Substitutions in a minibinder against a bacterial HTH gntR-type domain-containing protein

A leucine on a helix near the N terminus marks the site on the target, a bacterial HTH gntR-type domain-containing protein. It lies among nonpolar and charged side chains, facing a minibinder of 72 residues. Every structure and outcome here is computed, with nothing measured in a laboratory.

Target sequence: MILGAVDLAYEALKSKILTQEYLPGMQLKELKISKELGLTRTPVREAIIRLEREGLVKTVYNRGAFVTVFSRKEIEDLFEVREALEIKALYLATRRASRDDIDTIETALKQRELLIKTGVATVDFRDAGLDFHLGIIKLSKNERLISTWQTMQSQLSLVRVTSTMIKSRYLKAFEEHKKILALVGNGDFKRAEKLLKRHISFARNNMLSSLSDDSEYHPDAGKIERSPRQAAGNGLANGFI

Starting binder sequence: MMSLRDQVLEVALEVAKRKGFSSFDQLSKEDFAEVARRLKEQGADFSAEEIRKFLRFLYGGKPVEELRKEVR

Backbone model:
């Protein structure tokens, strides 16, 4: 696979969106982006199309392409499908996952916990938050379920970064991940299901409570805050839920 | 799986570390050419100028110590 200009443009724009440098509702202007990246318009346009397919951008006929703004309904719908897929994957994982599969995820969680507790890593959202949920999804060993869940992964990331979470909730969500994994390893689907549903419900409600803040003035933009009014900074930690 | 962004960042950070630089703004044309050569070996064929503009677009002026936290 040869990586080219489209991949550079895609990664650059996705990063700006997920770091909130490109805010929800912002228009993506192909000529300006082309000039800033030193690329022709074609790879930039193709990158924007790819972002639209992932749900990070919406195209409005004759108006252009805009960073996605999620309504409360869209978030509720997204989390309903997320729950359905993750619960089914959880069931399949309790039946299909090997001990080695479980151990691999468990080791990653323990390493992450140590880094967080010692302050060596503040948090690396790109690998950890949705990584746990994707890990469970992959343990289902159902390729259609995996690919279907992954089509929502970028949207879940965008919702996550637009909300705010304090460090104590982040650490609690991490403890919940460890408990769910242990229950899967013991074949205890019923207890794992109850905990996962609560975990997803809390993440949904936390993100819904943050949406009203995005429509108002945010004097703390760009900082990690306990305020539900701003997703910048601390929003990357929310991916663990 | 490592994203292209993380691939580029990781290689650039390694070059900056070896040179003792605190930001990507200190890298020369030759330093970016080295980043380009290493990325090409990984299947990512970009010019040094493309890499320079990409990194400037995302990380212009930021200290490399902060960027190490973003990669791993």
């Amino acid at each position: 696979m040869i990586l080219g200009a489209v991949d550079l443009a895609y990664e650059a724009l996705k990063s700006k969106i997920l770091t909130q440098e490109y805010l929800p509702g912002m228009q993506l202007k192909e000529l300006k982006i082309s000039k800033e990246l030193g690329l022709t318009r074609t790879p930039v346009r193709e990158a924007i199309i790819r972002l639209e397919r992932e749900g990070l951008v919406k195209t409005v006929y004759n108006r252009g392409a805009f960073v996605t703004v999620f309504s409360r309904k869209e978030i509720e719908d997204l989390f309903e499908v997320r729950e359905a897929l993750e619960i089914k994957a959880l069931y399949l994982a309790t039946r299909r996952a090997s001990r080695d599969d479980i151990d691999t995820i468990e080791t990653a969680l323990k390493q992450r916990e140590l880094l967080i507790k010692t302050g060596v890593a503040t948090v690396d959202f790109r690998d950890a938050g949705l990584d746990f949920h994707l890990g469970i999804i992959k343990l289902s060993k159902n390729e259609r379920l995996i690919s279907t869940w992954q089509t929502m992964q970028s949207q879940l990331s965008l919702v996550r970064v637009t909300s705010t979470m304090i460090k104590s909730r982040y650490l609690k969500a991490f403890e919940e991940h460890k408990k769910i994994l242990a229950l899967v390893g013991n074949g205890d689907f019923k207890r794992a299901e109850k905990l996962l549903k609560r975990h997803i419900s809390f993440a949904r409600n936390n993100m819904l409570s943050s949406l009203s803040d995005d429509s108002e003035y945010h004097p703390d933009a760009g900082k990690i805050e306990r305020s539900p009014r701003q997703a910048a900074g601390n929003g990357l930690a929310n991916g663990f839920i | 799986m490592m994203s292209l962004r993380d691939q580029v960042l990781e290689v650039a950070l390694e070059v900056a570390k070896r040179k003792g630089f605190s930001s990507f703004d200190q890298l020369s044309k030759e330093d970016f050419a080295e980043v380009a050569r290493r990325l090409k070996e990984q299947g990512a064929d970009f010019s040094a100028e493309e890499i320079r503009k990409f990194l400037r677009f995302l990380y212009g002026g930021k200290p490399v110590e902060e960027l190490r936290k973003e990669v791993r």

Each variant carries substitutions in the binder and is compared with the incumbent, the best design so far.

The first variant makes K69L, in a binder loop where the lysine only grazes target T122 and V123. With this substitution, the binder is predicted to hold the target more tightly. The leucine brushes target D124, and binder E70 now lies near that same acidic residue. These marginal contacts do not explain the gain. K69L is carried forward.

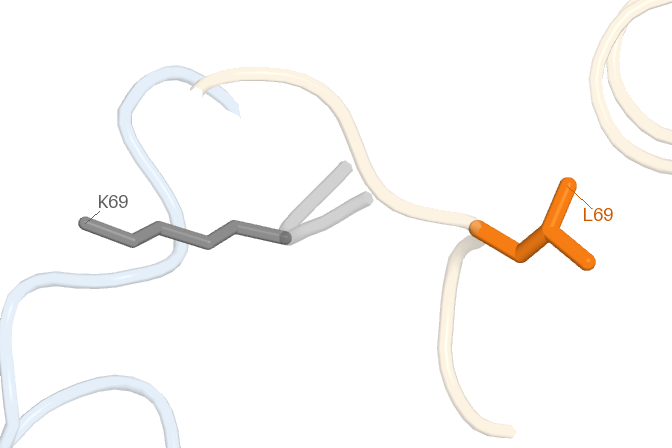
K69L, with the old binder laid onto the new pose, the old side chain gray and the new one orange; target residues, blue in close-ups, are too distant to be drawn here. In every panel, a dashed line is a polar contact in that particular model; the discussion ignores those that don't recur across predictions.

The next variant pairs D45T with F54L. Binder D45 is a loop residue with no consistent target contact, while F54, on helix 3, rests against target L8, E11 and A12. For this pair, the model expects binding to fall sharply. The binder can no longer be placed reliably on the target. Loss of the aromatic ring against the target helix is a plausible cause, but neither substitution is tested alone.

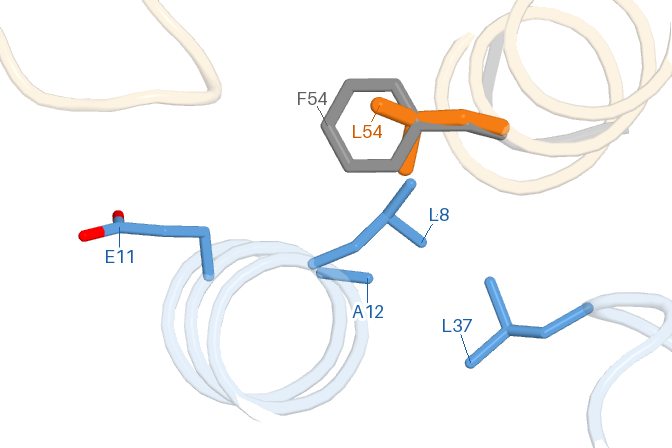
F54L, with target L8, E11, A12 and L37.

E49K reverses a charge on helix 3, where the glutamate makes no lasting contact with the target. Once it is made, the predicted interaction stays about as it is in the incumbent. The lysine finds no partner either, which probably explains the indifference, and E49 is retained.

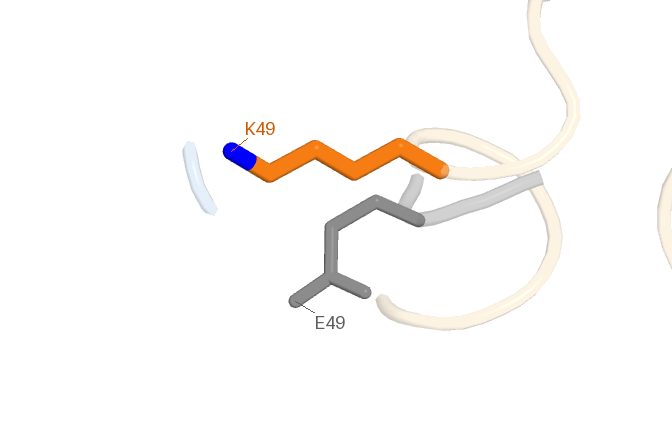
E49K, with no target residue near enough to be drawn.

F46V shrinks a binder loop residue that lies against target L3, G4 and L8. This substitution is expected to strengthen the complex. Valine keeps the contacts with G4 and L8 but gives up L3. Elsewhere, binder L4 leaves target E11, and binder E70 is no longer close to target D124. A compact side chain may fit better beside the target's N-terminal loop, and relief of charge repulsion may also help. F46V joins K69L in the incumbent.

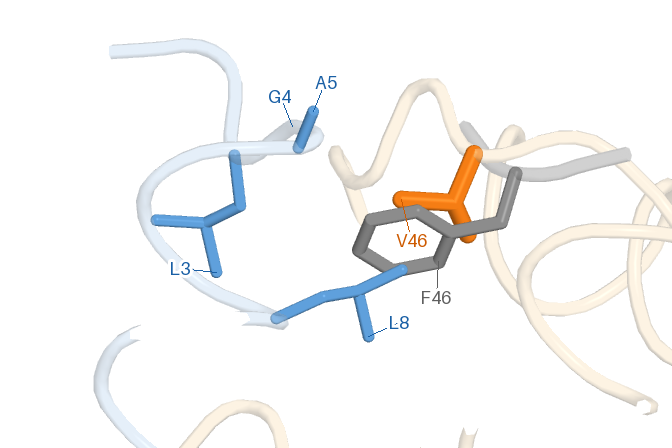
F46V, with target L3, G4, A5 and L8.

F57L alters a helix 3 residue that contacts target A12, K16, E36 and L37 and forms a backbone hydrogen bond to K16. The computed effect on binding is strongly unfavorable. No dependable binding mode emerges. Leucine is still hydrophobic, but may be too small to bridge the two target helices as the ring does.

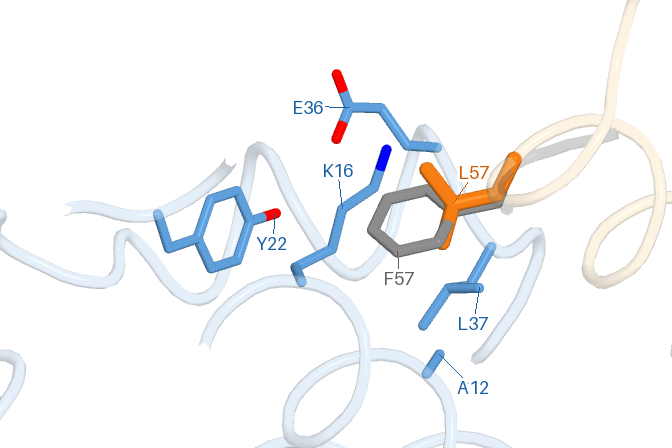
F57L laid onto the earlier design's pose, with target A12, K16, Y22, E36 and L37.

E49K is then tried in the incumbent that carries V46, where the glutamate still has no regular target partner. With the substitution in place, the binder is predicted to bind much as before. The lysine again stays out of the interface, suggesting that the sign of this charge matters little. The incumbent stands.

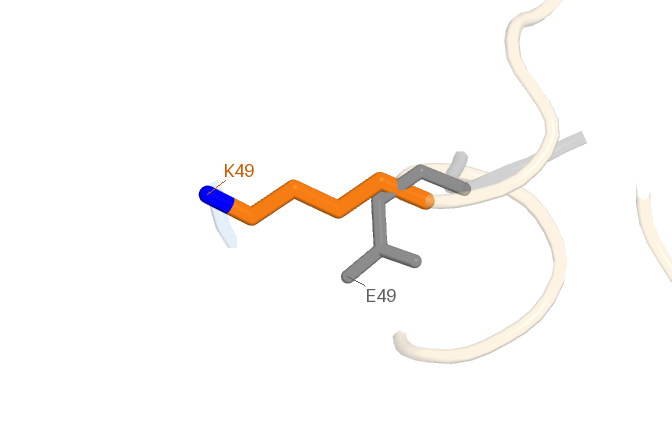
E49K, with no target residue within drawing distance.

V46A further trims the loop residue that now touches target G4 and L8. Here the model expects binding to drop steeply. Alanine only skims target L3 and L8, and the backbone hydrogen bond between binder G43 and target L3 disappears. Binder E50 shifts from target L39 to L8, while binder D45 picks up target I2. Position 46 seems to have a preferred size, with alanine too small to keep the loop seated and phenylalanine bulkier than needed. V46 stays.

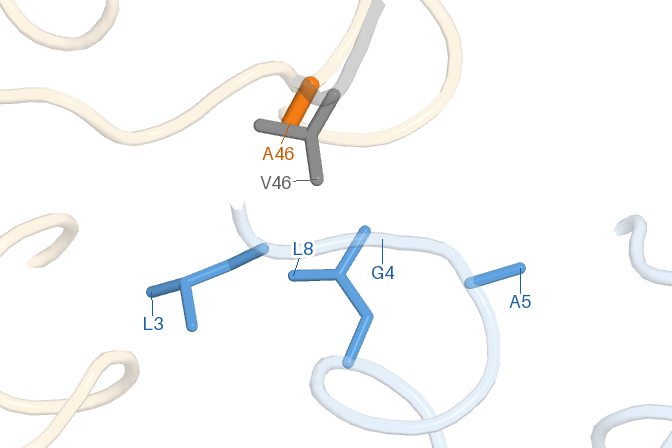
V46A, with target L3, G4, A5 and L8.

F57K puts a flexible, charged side chain in place of the ring lying among target A12, K16, E36 and L37. Once it is made, the modelled interaction is severely undermined, and the binder's position becomes uncertain. A lysine could in principle pair with target E36, but it would also approach the positive K16 and probably cannot replace the ring's broad nonpolar surface.

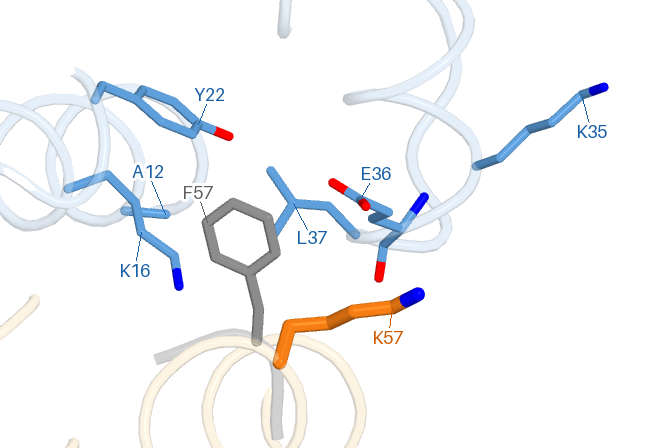
F57K laid onto the earlier design's pose, with target A12, K16, Y22, K35, E36 and L37.

Another variant combines F57L with L69Q. In the incumbent, F57 spans the two target helices and loop residue L69 leans on target L115. The pair is expected to weaken the complex greatly. The prediction gives no trustworthy arrangement from which to read contacts. F57L alone produces a similar loss, so the effect of a polar glutamine at position 69 cannot be separated.

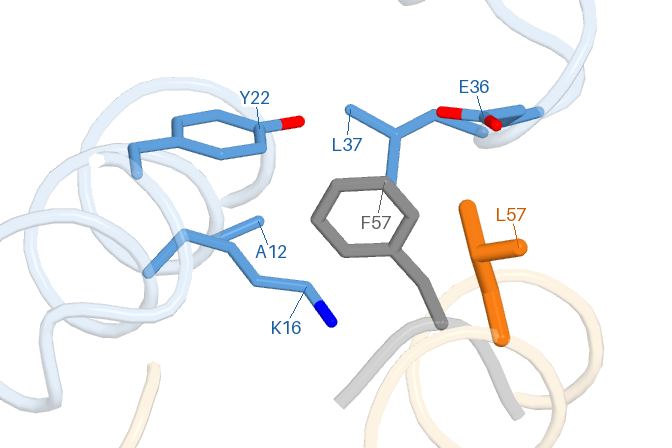
F57L from the variant with L69Q, laid onto the earlier design's pose, with target A12, K16, Y22, E36 and L37.

E50I replaces a helix 3 glutamate that rests on target L39. The predicted effect is highly unfavorable. The binder has no well-defined placement, so contacts cannot explain the result. A nonpolar residue might seem suited to a neighboring leucine, but beta-branched isoleucine may lack the reach and flexibility of glutamate, which can offer its methylene groups while leaving its charge in water.

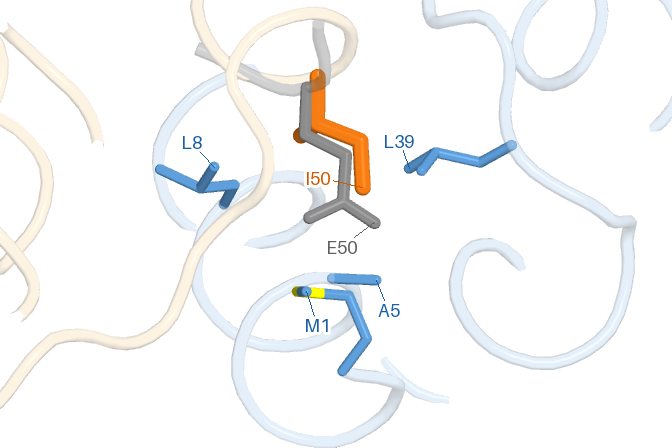
E50I, with target M1, A5, L8 and L39.

F57I comes together with R68K. Binder F57 sits against target A12, K16, E36 and L37, whereas R68, in a loop, only just reaches target V120. For this variant, the model expects a large fall in binding. It finds no convincing bound arrangement. Removal of the ring is the likelier cause, since R68K keeps the charge at a peripheral position, though neither change is isolated.

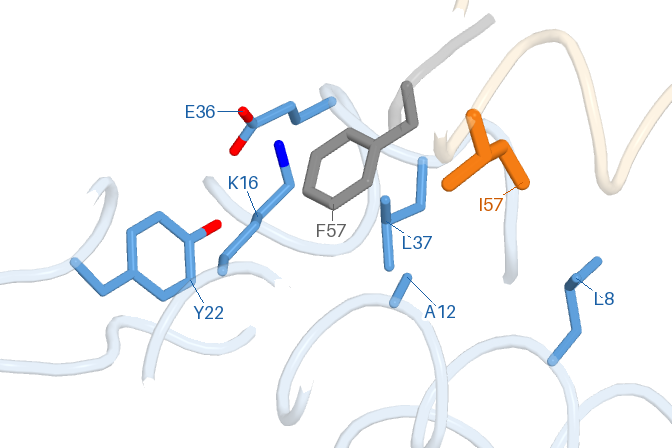
F57I, with target L8, A12, K16, Y22, E36 and L37.

L4F and F57V add a ring on helix 1 and remove one from helix 3. Binder L4 touches target L3, D7 and L8, and F57 occupies its usual place by target K16 and L37. Once both are made, the computed interaction is badly weakened, and the binding geometry is unresolved. The new ring evidently does not make up for the missing one, although its own effect is unknown.

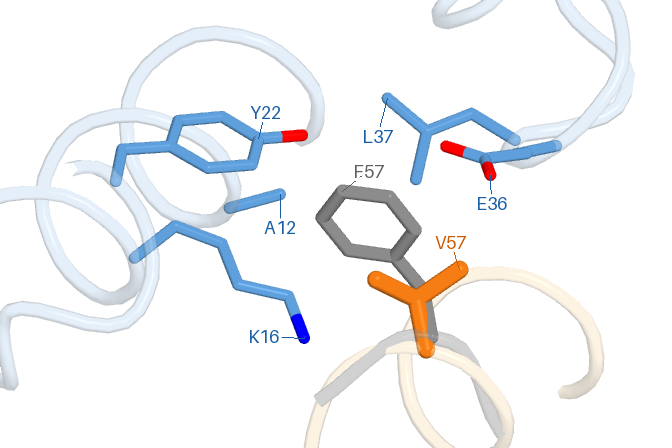
F57V laid onto the earlier design's pose, with target A12, K16, Y22, E36 and L37.

R5K and K53G change two basic residues. Binder R5, on helix 1, contacts target E11 and lies near the like-charged target R126, while K53, on helix 3, rests on target L37 and G38. Together they are expected to strengthen the complex. K5 keeps the E11 contact without the close approach to R126, G53 lightly touches target E36 and L37, and binder L58 loses target S15. Reduced repulsion or less crowding near L37 could account for the gain, but neither substitution can be credited alone. Both enter the incumbent.

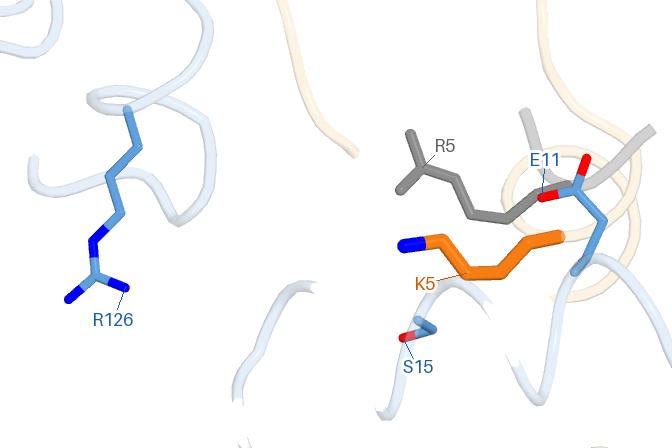
R5K, with target E11, S15 and R126.

E50S shortens the helix 3 side chain that lies on target L39. Its modelled effect on binding is very unfavorable. Serine makes only glancing contact with target L8, L37 and L39, and binder L58 regains target S15. Taken with E50I, this suggests that glutamate's length or charge matters here, and E50 is kept.

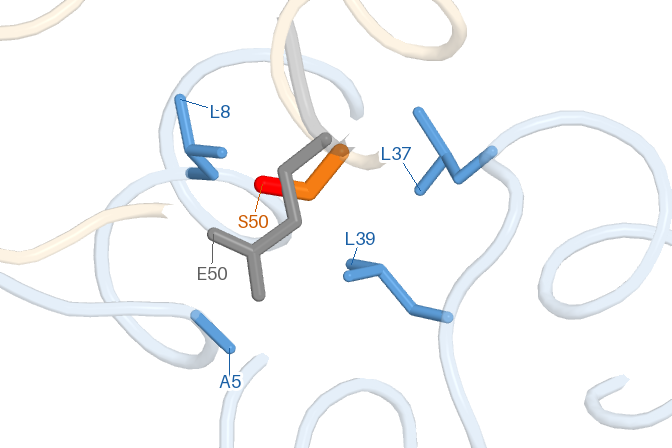
E50S, with target A5, L8, L37 and L39.

E50S is also combined with F57L, changing both the glutamate on target L39 and the ring between the target helices. With both in place, the binder is predicted to bind more loosely. S50 rests on L39, and binder L58 again reaches target S15. L57 keeps the backbone hydrogen bond and the contacts with target K16 and L37, but loses A12 and E36, consistent with leucine covering less of the site. The loss is milder than for either substitution alone, which the contacts do not explain, though F57L alone was tested in an earlier incumbent. Neither is adopted.

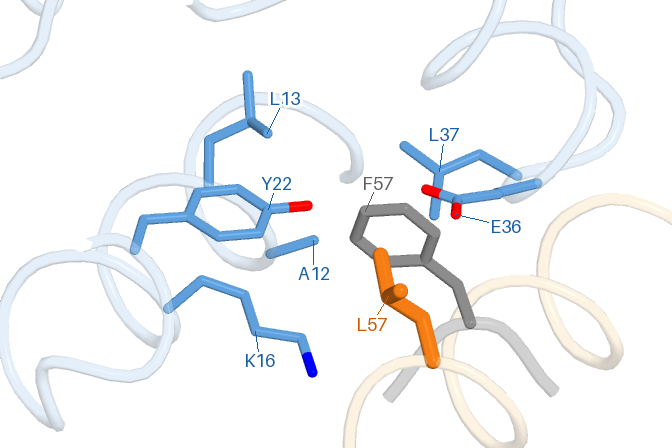
F57L from the variant with E50S, with target A12, L13, K16, Y22, E36 and L37.

The best design overall carries R5K, F46V, K53G and K69L. It is predicted to bind far better than the starting design, and its interface is modelled with confidence.

Final binder sequence: MMSLKDQVLEVALEVAKRKGFSSFDQLSKEDFAEVARRLKEQGADVSAEEIRGFLRFLYGGKPVEELRLEVR

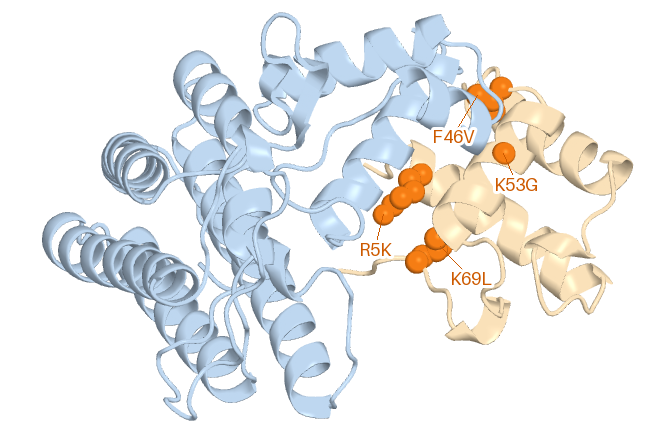
The whole final complex, with the target pale blue, the binder pale orange and the side chains that differ from the start as orange spheres.

The predictions favor a binder whose helix 3 presents a broad nonpolar face, with F54 on target L8, E11 and A12, F57 reaching from target A12 and K16 to E36 and L37, and L58 on target A12 and K16. Beside them, they favor glutamate at binder position 50, against target L39. In the binder loop, a medium-sized valine at 46 suits target G4 and L8, while binder G43 and D45 form backbone hydrogen bonds with target L3. On helix 1, L4 covers target L3, D7 and L8, and K5 meets target E11. Lysine at binder position 5 and glycine at 53 are favored as a pair, leucine is preferred to lysine at 69, and position 49 accepts either charge. The predictions argue against aliphatic residues or lysine at 57, isoleucine or serine at 50, alanine at 46, and the combination of D45T with F54L.